Interviewer: Let's begin with the surface the binder covers. What does it look like on ribosomal protein L23a?

Designer: Mostly greasy, with charges around it. The binder, a nanobody, lies along a strand and reaches onto neighbouring helices and the tail end of the chain. Backbone hydrogen bonds tie its third loop, CDR3, to the strand. CDR1 leans on a helix, and CDR2 sits by acidic side chains.

Interviewer: Here are the two chains, each numbered straight through from its first residue.

Target, L23a: MKKIEDNNTLVFIVEVKANKHQIKQAVKKLYDIDVAKVNTLIRPDGEKKAYVRLTPDYDALDVANKIGII

Starting nanobody: EVQLVESGGGLVQPGGSLRLSCTTSTSILIISDLGWYRQAPGKQRELVASISSGRSTNYADSMKGRFTISRDNARNTVFLEMNNLTTEDTAVYYCNARLRFRNLPDQDYWGQGTQVTVSS

The predicted pose of the binder on its target:
């Protein structure tokens, strides 16, 4: 299942201490995109997933393609 | 794109110590794995040390007890403390950052490398 297509969302594995604001700012700076919302989840193994939803001005599939090329 | 800049390399005598630094262009809080690799002339690049997003560290067997990886999230910097150096540690040392995603290929970024030379 591709969550990118359903909610315009990229899913990052991030450092466990990262909070939502830090993640939002870092993603905006790294990819030069606007972020609408960040939700986080800590896995049982101690890793943190960040669900980063983009604003309508940006298409998560286009960003994902650029990530895959880079 | 993640840009990495290594520093702290140089010439050191056997038994000496060096501290390598790697500064990133993005917050290391969104980076999944940070690591140090090295490549000696005529050899393949090999892992020295890594630290995961869950904070687990991994060291190559030959580096255990001599090398320590650490991170400073506020300064976006990763360190490698190298002690009791020998001529076998002579190599170019590279910083690596890996971004992992649930449904995309992992993205690896590398610095330009910093030369470490252990010689009498």
């Amino acid at each position: 299942m591709k969550k990118i297509e359903d909610n315009n969302t990229l899913v990052f594995i991030v450092e466990v201490k990262a909070n939502k604001h830090q993640i939002k700012q870092a993603v905006k700076k790294l990819y030069d995109i606007d972020v609408a919302k960040v939700n986080t989840l800590i896995r049982p193994d101690g890793e943190k997933k960040a669900y980063v939803r983009l604003t309508p001005d940006y298409d998560a599939l286009d960003v994902a393609n650029k990530i895959g090329i880079i | 794109e993640v840009q990495l800049v290594e520093s702290g390399g140089g010439l050191v005598q056997p038994g000496g110590s060096l501290r390598l630094s790697c500064t990133t262009s993005t917050s290391i809080l969104i980076i999944s794995d940070l690591g140090w690799y090295r490549q000696a002339p005529g050899k393949q690049r090999e892992l020295v040390a890594s630290i995961s997003s869950g904070r687990s560290t991994n060291y190559a067997d030959s580096m255990k007890g001599r090398f320590t990886i650490s991170r400073d999230n506020a300064r976006n910097t990763v360190f490698l403390e190298m002690n009791n150096l020998t001529t076998e540690d002579t190599a170019v040392y590279y910083c690596n950052a890996r971004l992992r995603f649930r449904n995309l290929p992992d993205q690896d970024y590398w610095g330009q490398g910093t030369q470490v030379t252990v010689s009498s």

Designer: One caution: every structure and verdict here is computed from predicted interface quality, and no experiment stands behind any of them. Each swap is made on the best design so far, the parent.

Interviewer: Trial 1 is R100->Y. Does it represent a predicted improvement in binding?

Designer: R100, in CDR3, forms a salt bridge with the target's E47, packs against I13 and shares a backbone hydrogen bond with it. The prediction is no, a large regression, so the parent stays. The model finds no reliable placement for Y100. Tyrosine lacks the positive charge that E47 pairs with, which may be the reason.

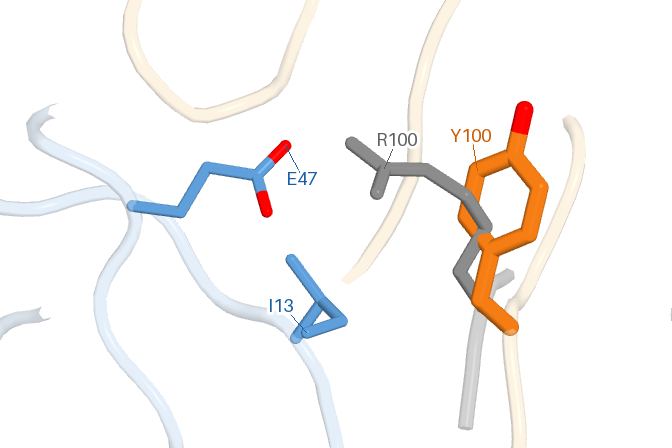
R100->Y beside the target's I13 and E47, with the old side chain gray, the new one orange and the target's residues blue. Throughout, dashed lines are the polar contacts of just the one model drawn; the text follows the consensus of the predictions, so the two can differ.

Interviewer: Trial 2 is S32->W/G54->Y. Is this predicted to be a worse binder than the parent?

Designer: The side chain of S32, in CDR1, hydrogen-bonds to the backbone of the target's I13. G54, in CDR2, only grazes G46 and E47. Yes, much worse, by the prediction, and the parent stays. Neither new side chain gets a dependable position. Both swaps add a lot of bulk, a possible cause, but the trial can't say which one hurts.

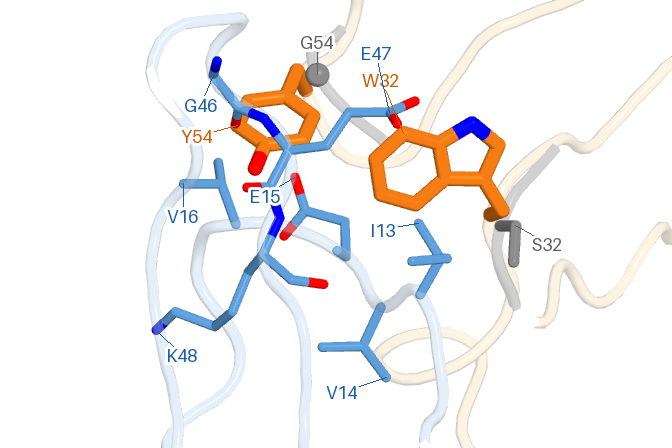
S32->W/G54->Y laid onto the earlier design's pose, near the target's I13, G46 and E47.

Interviewer: Trial 3 is S32->L alone. Does predicted binding rise?

Designer: The residue at stake is the same S32, with its hydrogen bond to the backbone of the target's I13. No, predicted binding falls, and by a lot; the parent is unchanged. L32 has no trustworthy pose either. Leucine is larger than serine and its side chain can't hydrogen-bond, so either could be to blame.

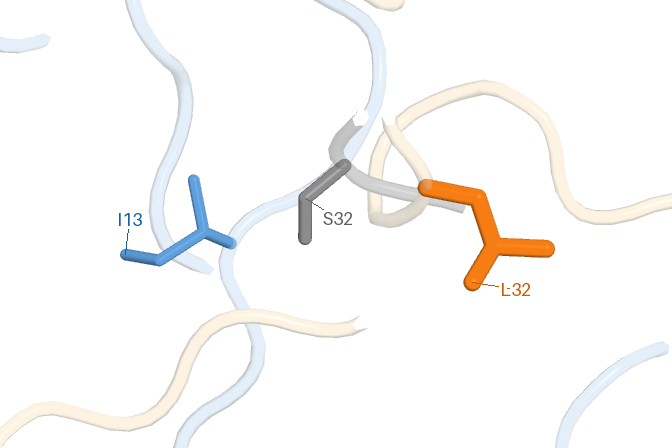
S32->L laid onto the earlier design's pose, next to the target's I13.

Interviewer: Trial 4 is S53->L/G54->I/R102->E. Is it predicted to bind weaker than the parent, or stronger?

Designer: In CDR2, S53 hydrogen-bonds to the target's E47 and, through its backbone, to V16, while G54 has little contact. In CDR3, R102 shares a backbone bond with V11 but sits near K49, another positive charge. Stronger, most likely, by a plain predicted margin, so this is the new parent. L53 now packs on I13, V14 and E15, and I54 on E47. E102 keeps the V11 bond and forms a salt bridge with K49. Swapping repulsion for attraction there probably helps, though the three swaps can't be separated.

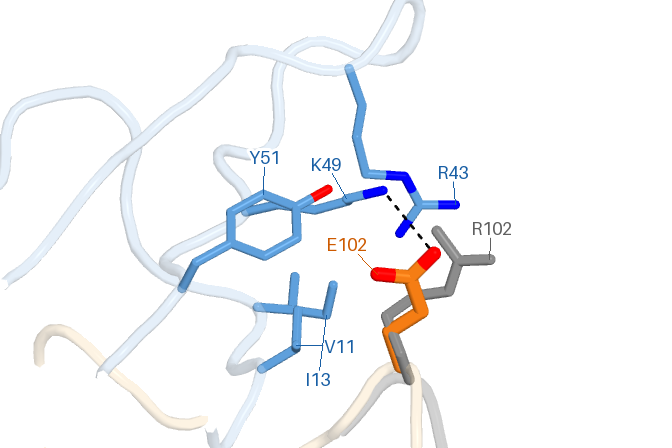
R102->E beside the target's V11 and K49.

Interviewer: Trial 5 is L99->I. Is it predicted to bind the target worse?

Designer: L99, in CDR3, packs on the target's F12. No, about equally, by the prediction, and the parent stays. I99 keeps F12 and adds L30. The two side chains are alike in size and greasiness, which fits a small effect.

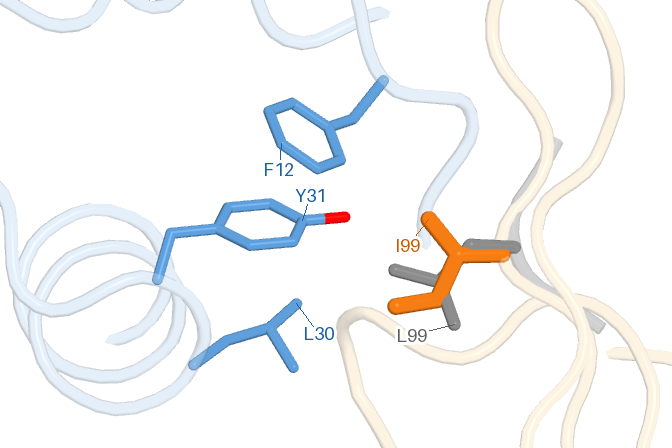
L99->I near the target's F12 and L30.

Interviewer: Trial 6 is S27->M/I31->M/Q107->M. A predicted improvement?

Designer: In CDR1, S27 touches the target's A26 and I31 touches V14. In CDR3, Q107 hydrogen-bonds to Y31 and rests on I69. No; predicted binding is neither better nor worse, and the parent stays. M27 adds K29, M31 moves to F12 and L30, and M107 keeps I69 but loses the hydrogen bond. Gains and losses may cancel.

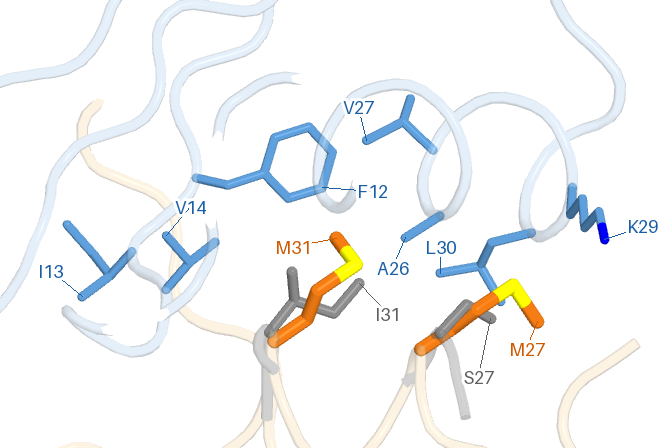
S27->M and I31->M around the target's F12, V14, A26, K29 and L30.

Interviewer: Trial 7 is L104->Y. Is it predicted to be a worse binder than the parent?

Designer: L104, in CDR3, packs on the target's I4, A64 and I69. No, it is predicted to bind about the same, so the parent holds. Y104 keeps A64 and I69, and trades I4 for L10 and I70. Tyrosine's ring is greasy enough for this pocket, it seems.

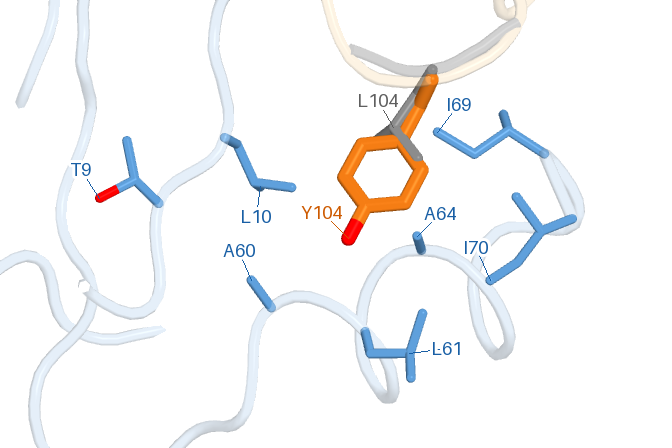
L104->Y among the target's L10, A64, I69 and I70.

Interviewer: Trial 8 is S27->H/I30->T/F101->Q. Does predicted binding rise?

Designer: S27 touches the target's A26. I30, also in CDR1, packs on A18, Q22 and A26 and has a backbone bond with E15. F101, in CDR3, covers F12 and I69. No, predicted binding falls, and the parent stays. H27 gains K29 and L30, but T30 keeps only its backbone bond. Q101 gains a hydrogen bond to Y31 and loses I69. Polar side chains at 30 and 101 probably cover the greasy surface less well.

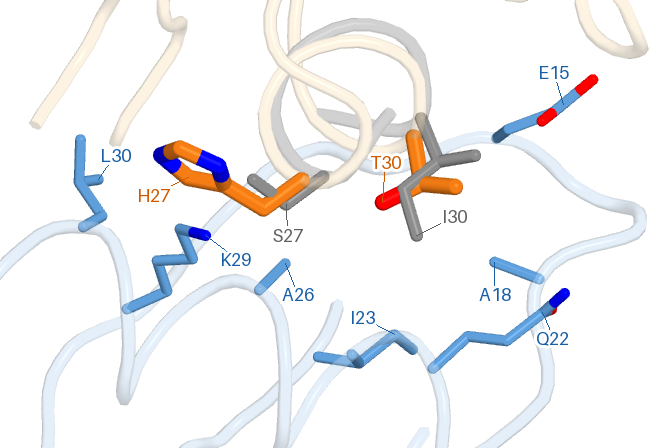
S27->H and I30->T over the target's E15, A18, Q22, A26 and L30.

Interviewer: Trial 9 is R100->L/N103->L/P105->W, all in CDR3. Weaker or stronger, by the prediction?

Designer: R100 has its salt bridge with the target's E47 and its backbone bond with I13. The side chain of N103 hydrogen-bonds to the backbone of T9 and V11, and P105 rests on I69. Weaker, most likely, and by a wide predicted margin; the parent stays. None of the three is placed with any certainty. Leucine, like tyrosine in trial 1, can't replace the charge at 100, but the other swaps may share the blame.

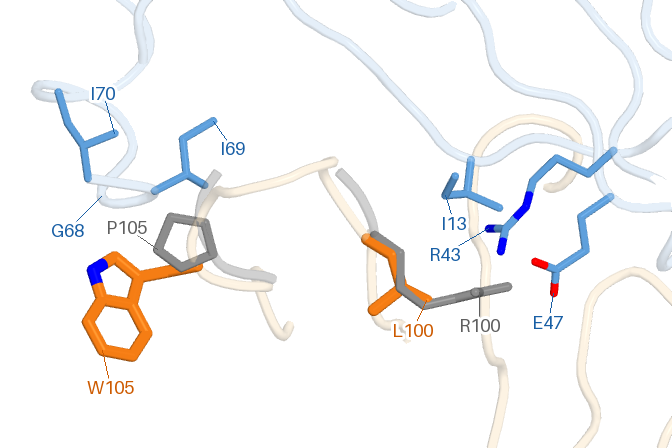
R100->L and P105->W near the target's I13, E47 and I69.

Interviewer: Trial 10 is L53->W/F101->L/L104->F. Is it predicted to bind worse?

Designer: L53 packs on the target's I13, V14 and E15, F101 on F12 and I69, and L104 on I4, A64 and I69. Yes, much worse, the model predicts, so the parent stays. The whole pose shifts. W53 leaves I13 and V14 for K17 and A18, L101 keeps only F12, and F104 only A64. Tryptophan may be too big for leucine's place, though no swap is isolated.

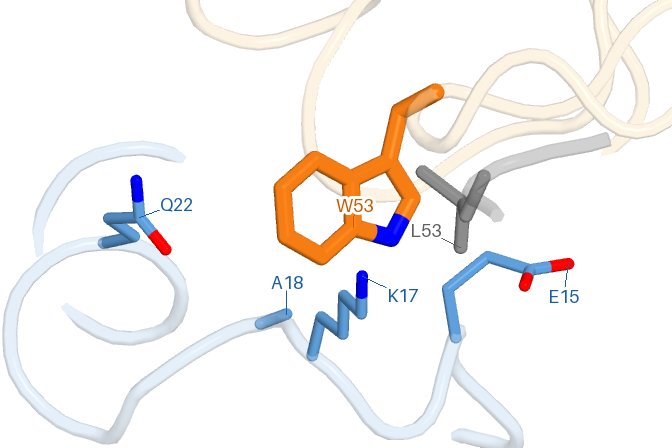
L53->W near the target's E15, K17 and A18, with the old binder laid onto the new pose.

Interviewer: Trial 11 is L53->D/F101->M/Y109->L. A predicted improvement?

Designer: L53 and F101 have the contacts just described, and Y109, in CDR3, grazes the target's L30 and Y31. No, a predicted regression, and the parent stays. D53 keeps only E15, M101 swaps I69 for L10, and L109 still grazes L30. Aspartate beside E15 puts two negative charges together, a likely part of the loss.

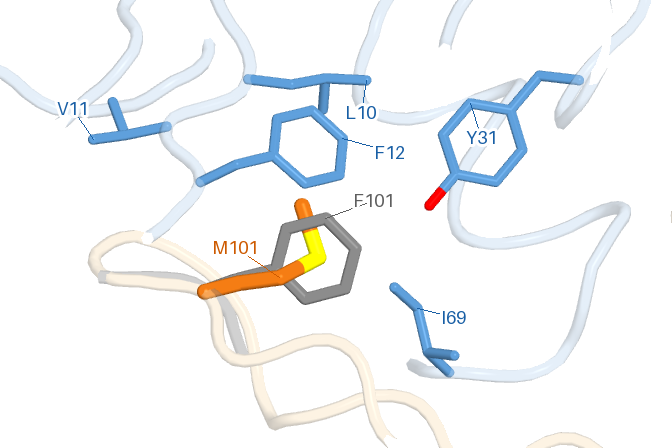
F101->M beside the target's L10, F12 and I69.

Interviewer: Trial 12 is L53->Y/L99->F. Is it predicted to be a worse binder than the parent?

Designer: L53 packs on the target's I13, V14 and E15, and L99 on F12. No, about the same, by the prediction; the parent stays. Y53 touches I13 and E47 and gains a backbone bond with V16, while F99 adds L30. But R100 loses its salt bridge with E47, and Q107 its bond to Y31, which may offset the gains.

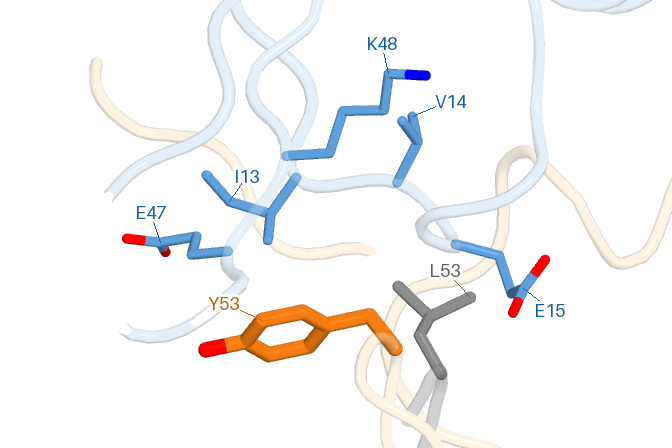
L53->Y near the target's I13, V14, E15 and E47.

Interviewer: Trial 13 is S27->F/L104->Y. Does predicted binding rise?

Designer: S27 touches only the target's A26, and L104 packs on I4, A64 and I69. Yes, predicted binding rises plainly, and this becomes the parent. F27 spreads over A26, K29 and L30, and Y104 adds I70. Since L104->Y alone is flat in trial 7, F27 seems to matter, by itself or together with Y104. Its large ring probably covers more greasy surface.

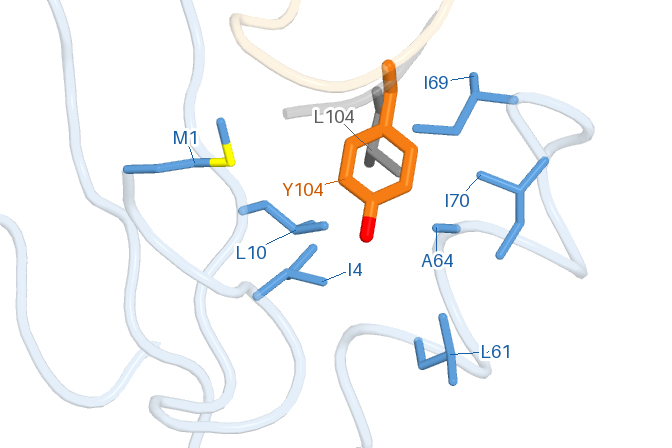
L104->Y among the target's I4, A64, I69 and I70.

Interviewer: Trial 14 returns to L99->I, on this new parent. Weaker or stronger, by the prediction?

Designer: L99 now packs on the target's F12 and L30. Stronger, most likely, and plainly so in the model's ranking; I99 joins the parent. It touches the same two residues, while nearby I30 gains contact with E15 and A26. That hardly explains the gain, especially as the same swap is neutral in trial 5.

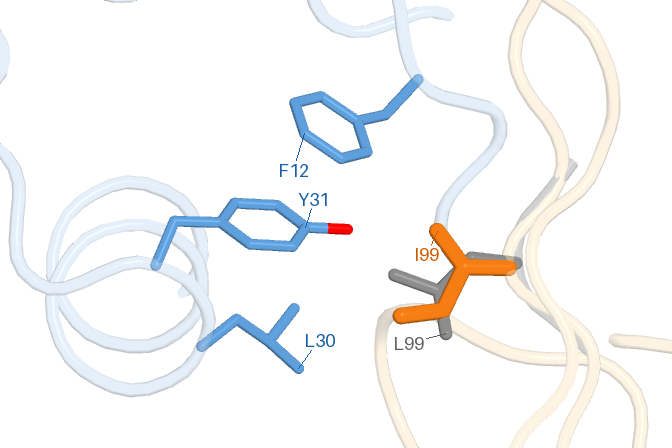
L99->I against the target's F12 and L30.

Interviewer: Trial 15 is L29->N/I30->N/Q107->W. Is it predicted to bind worse?

Designer: L29, in CDR1, only brushes the target's E15. I30 packs on E15, A18, Q22 and A26 and has its backbone bond with E15, and Q107 bonds to Y31 and rests on I69. Yes, much worse, it is predicted; the parent stays. N29 has no lasting contact, N30 keeps only A26, and W107 sits on G68 and I69. R55's salt bridge with E15 goes too. Polar asparagine probably suits the greasy helix poorly.

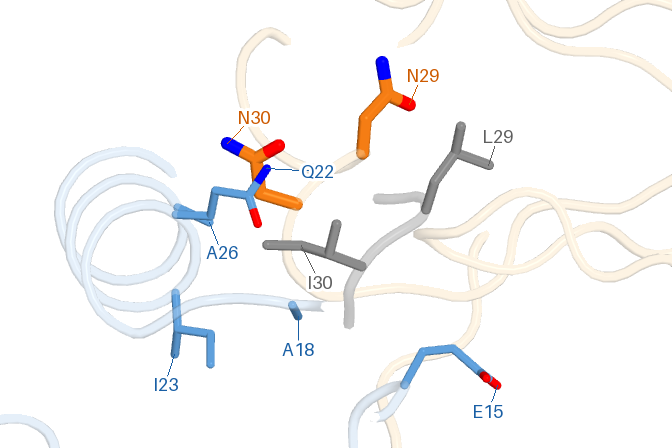
L29->N and I30->N near the target's E15, A18, Q22 and A26.

Interviewer: Trial 16 is F27->L/I54->M/F101->V. A predicted improvement?

Designer: F27 covers the target's A26, K29 and L30, I54 packs on E47, and F101 on F12 and I69. No, a regression, according to the model, so the parent stays. L27 loses L30 and gains Q25, M54 adds G46, and V101 loses I69. N103 also drops its bonds to the strand. Smaller side chains at 27 and 101 likely cover less.

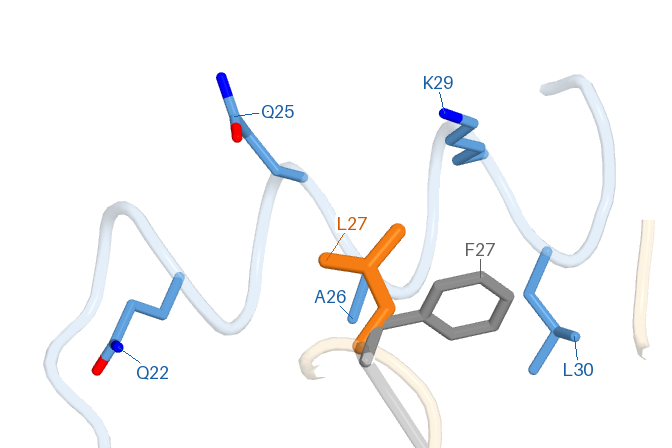
F27->L beside the target's Q25, A26, K29 and L30.

Interviewer: Trial 17 is I31->L. Is it predicted to be a worse binder than the parent?

Designer: I31 packs on the target's F12, V14 and L30. No, it is expected to bind about the same, and the parent stays. L31 keeps L30 and trades the other two for A26 and V27. One greasy side chain replaces another, on a surface that is greasy either way.

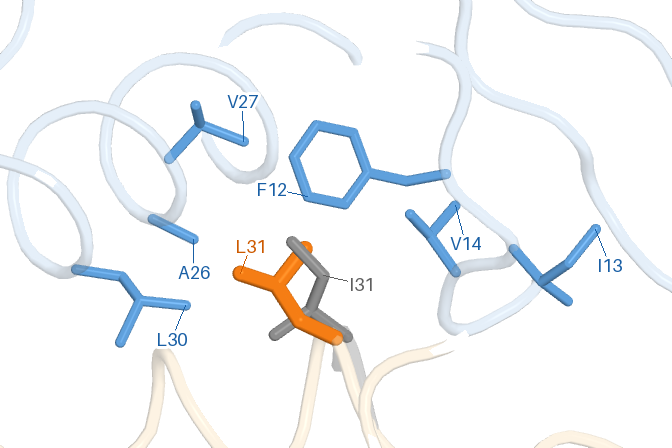
I31->L among the target's F12, V14, A26, V27 and L30.

Interviewer: Trial 18 is I31->F/L53->R/I54->F. Does predicted binding rise?

Designer: I31 packs on the target's F12, V14 and L30, L53 on I13, V14 and E15, and I54 on E47. No, predicted binding falls sharply, and the parent stays. Yet F31 adds A26 and V27, R53 keeps its contacts and bonds to the backbone of I13, and F54 adds V16. R55 loses its salt bridge with E15, a possible clue, but the contacts don't fully account for the drop.

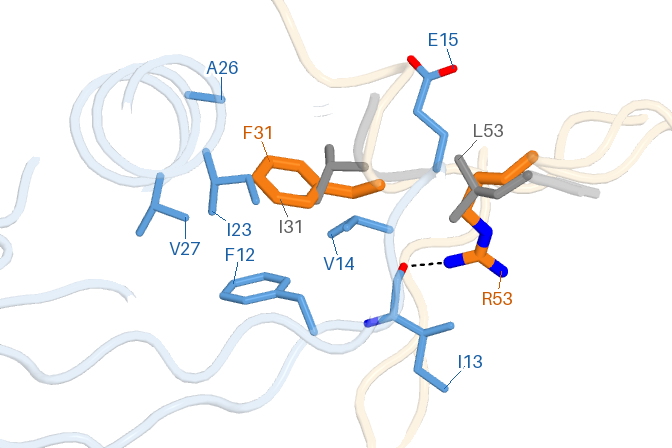
I31->F and L53->R around the target's F12, I13, V14, E15 and A26.

Interviewer: Trial 19 is L53->A/F101->W/Y104->F. Weaker or stronger, by the prediction?

Designer: L53 and F101 have the contacts already described, and Y104 packs on the target's L10, L61, A64, I69 and I70. Weaker, most likely, by a large predicted margin, so the parent stays. A53 barely reaches the strand. W101 gains L10, Y31 and I67, while F104 loses L10, L61 and A64. Alanine is probably too small at 53, but the swaps aren't separated.

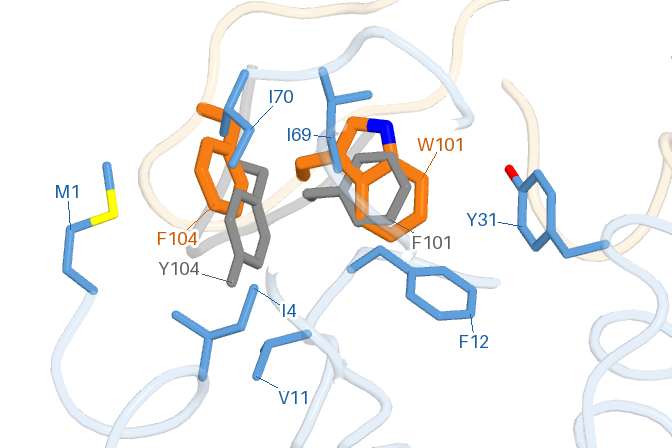
F101->W and Y104->F near the target's I4, F12, Y31, I69 and I70.

Interviewer: So which design ends up best, by the predictions?

Designer: The parent from trial 14, predicted to be far better than the start. It carries S27->F, S53->L, G54->I, L99->I, R102->E and L104->Y.

Best design: EVQLVESGGGLVQPGGSLRLSCTTSTFILIISDLGWYRQAPGKQRELVASISLIRSTNYADSMKGRFTISRDNARNTVFLEMNNLTTEDTAVYYCNARIRFENYPDQDYWGQGTQVTVSS

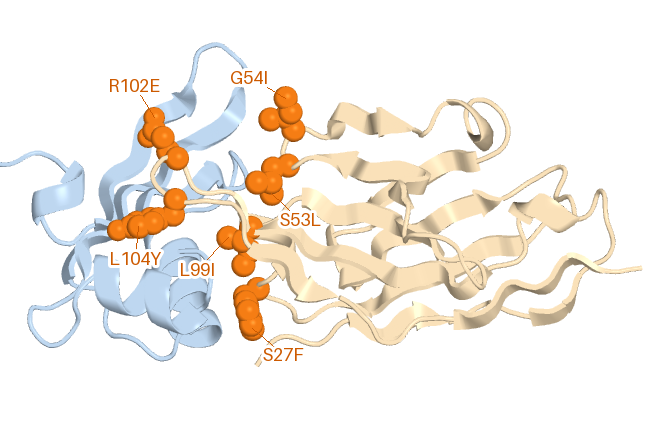
The whole complex, target pale blue and binder pale orange, with the side chains that differ from the start as orange spheres.

Interviewer: What does this target want from a binder?

Designer: The predictions favor CDR3 gripping the strand, with R100 paired to E47, E102 to K49, and N103 bonded to the strand's backbone. Both trials that remove the positive charge at 100 are predicted to be costly, one of them with that swap alone. Around those charges they favor greasy side chains: F101 over F12 and I69, isoleucine at 99, and tyrosine at 104, where phenylalanine appears only in trials that fail. Every replacement of F101 comes in a losing trial, though never alone.

In CDR1, they favor a large aromatic at 27, a greasy residue at 30 and a small serine at 32. Position 31 tolerates leucine. In CDR2, leucine at 53 does well and tyrosine may serve, while tryptophan, aspartate, arginine and alanine all turn up in losing combinations. R55 should stay free to pair with E15.

What to avoid, on these predictions, is bulk at 32, polar side chains facing the greasy helix, and a charge set beside its like.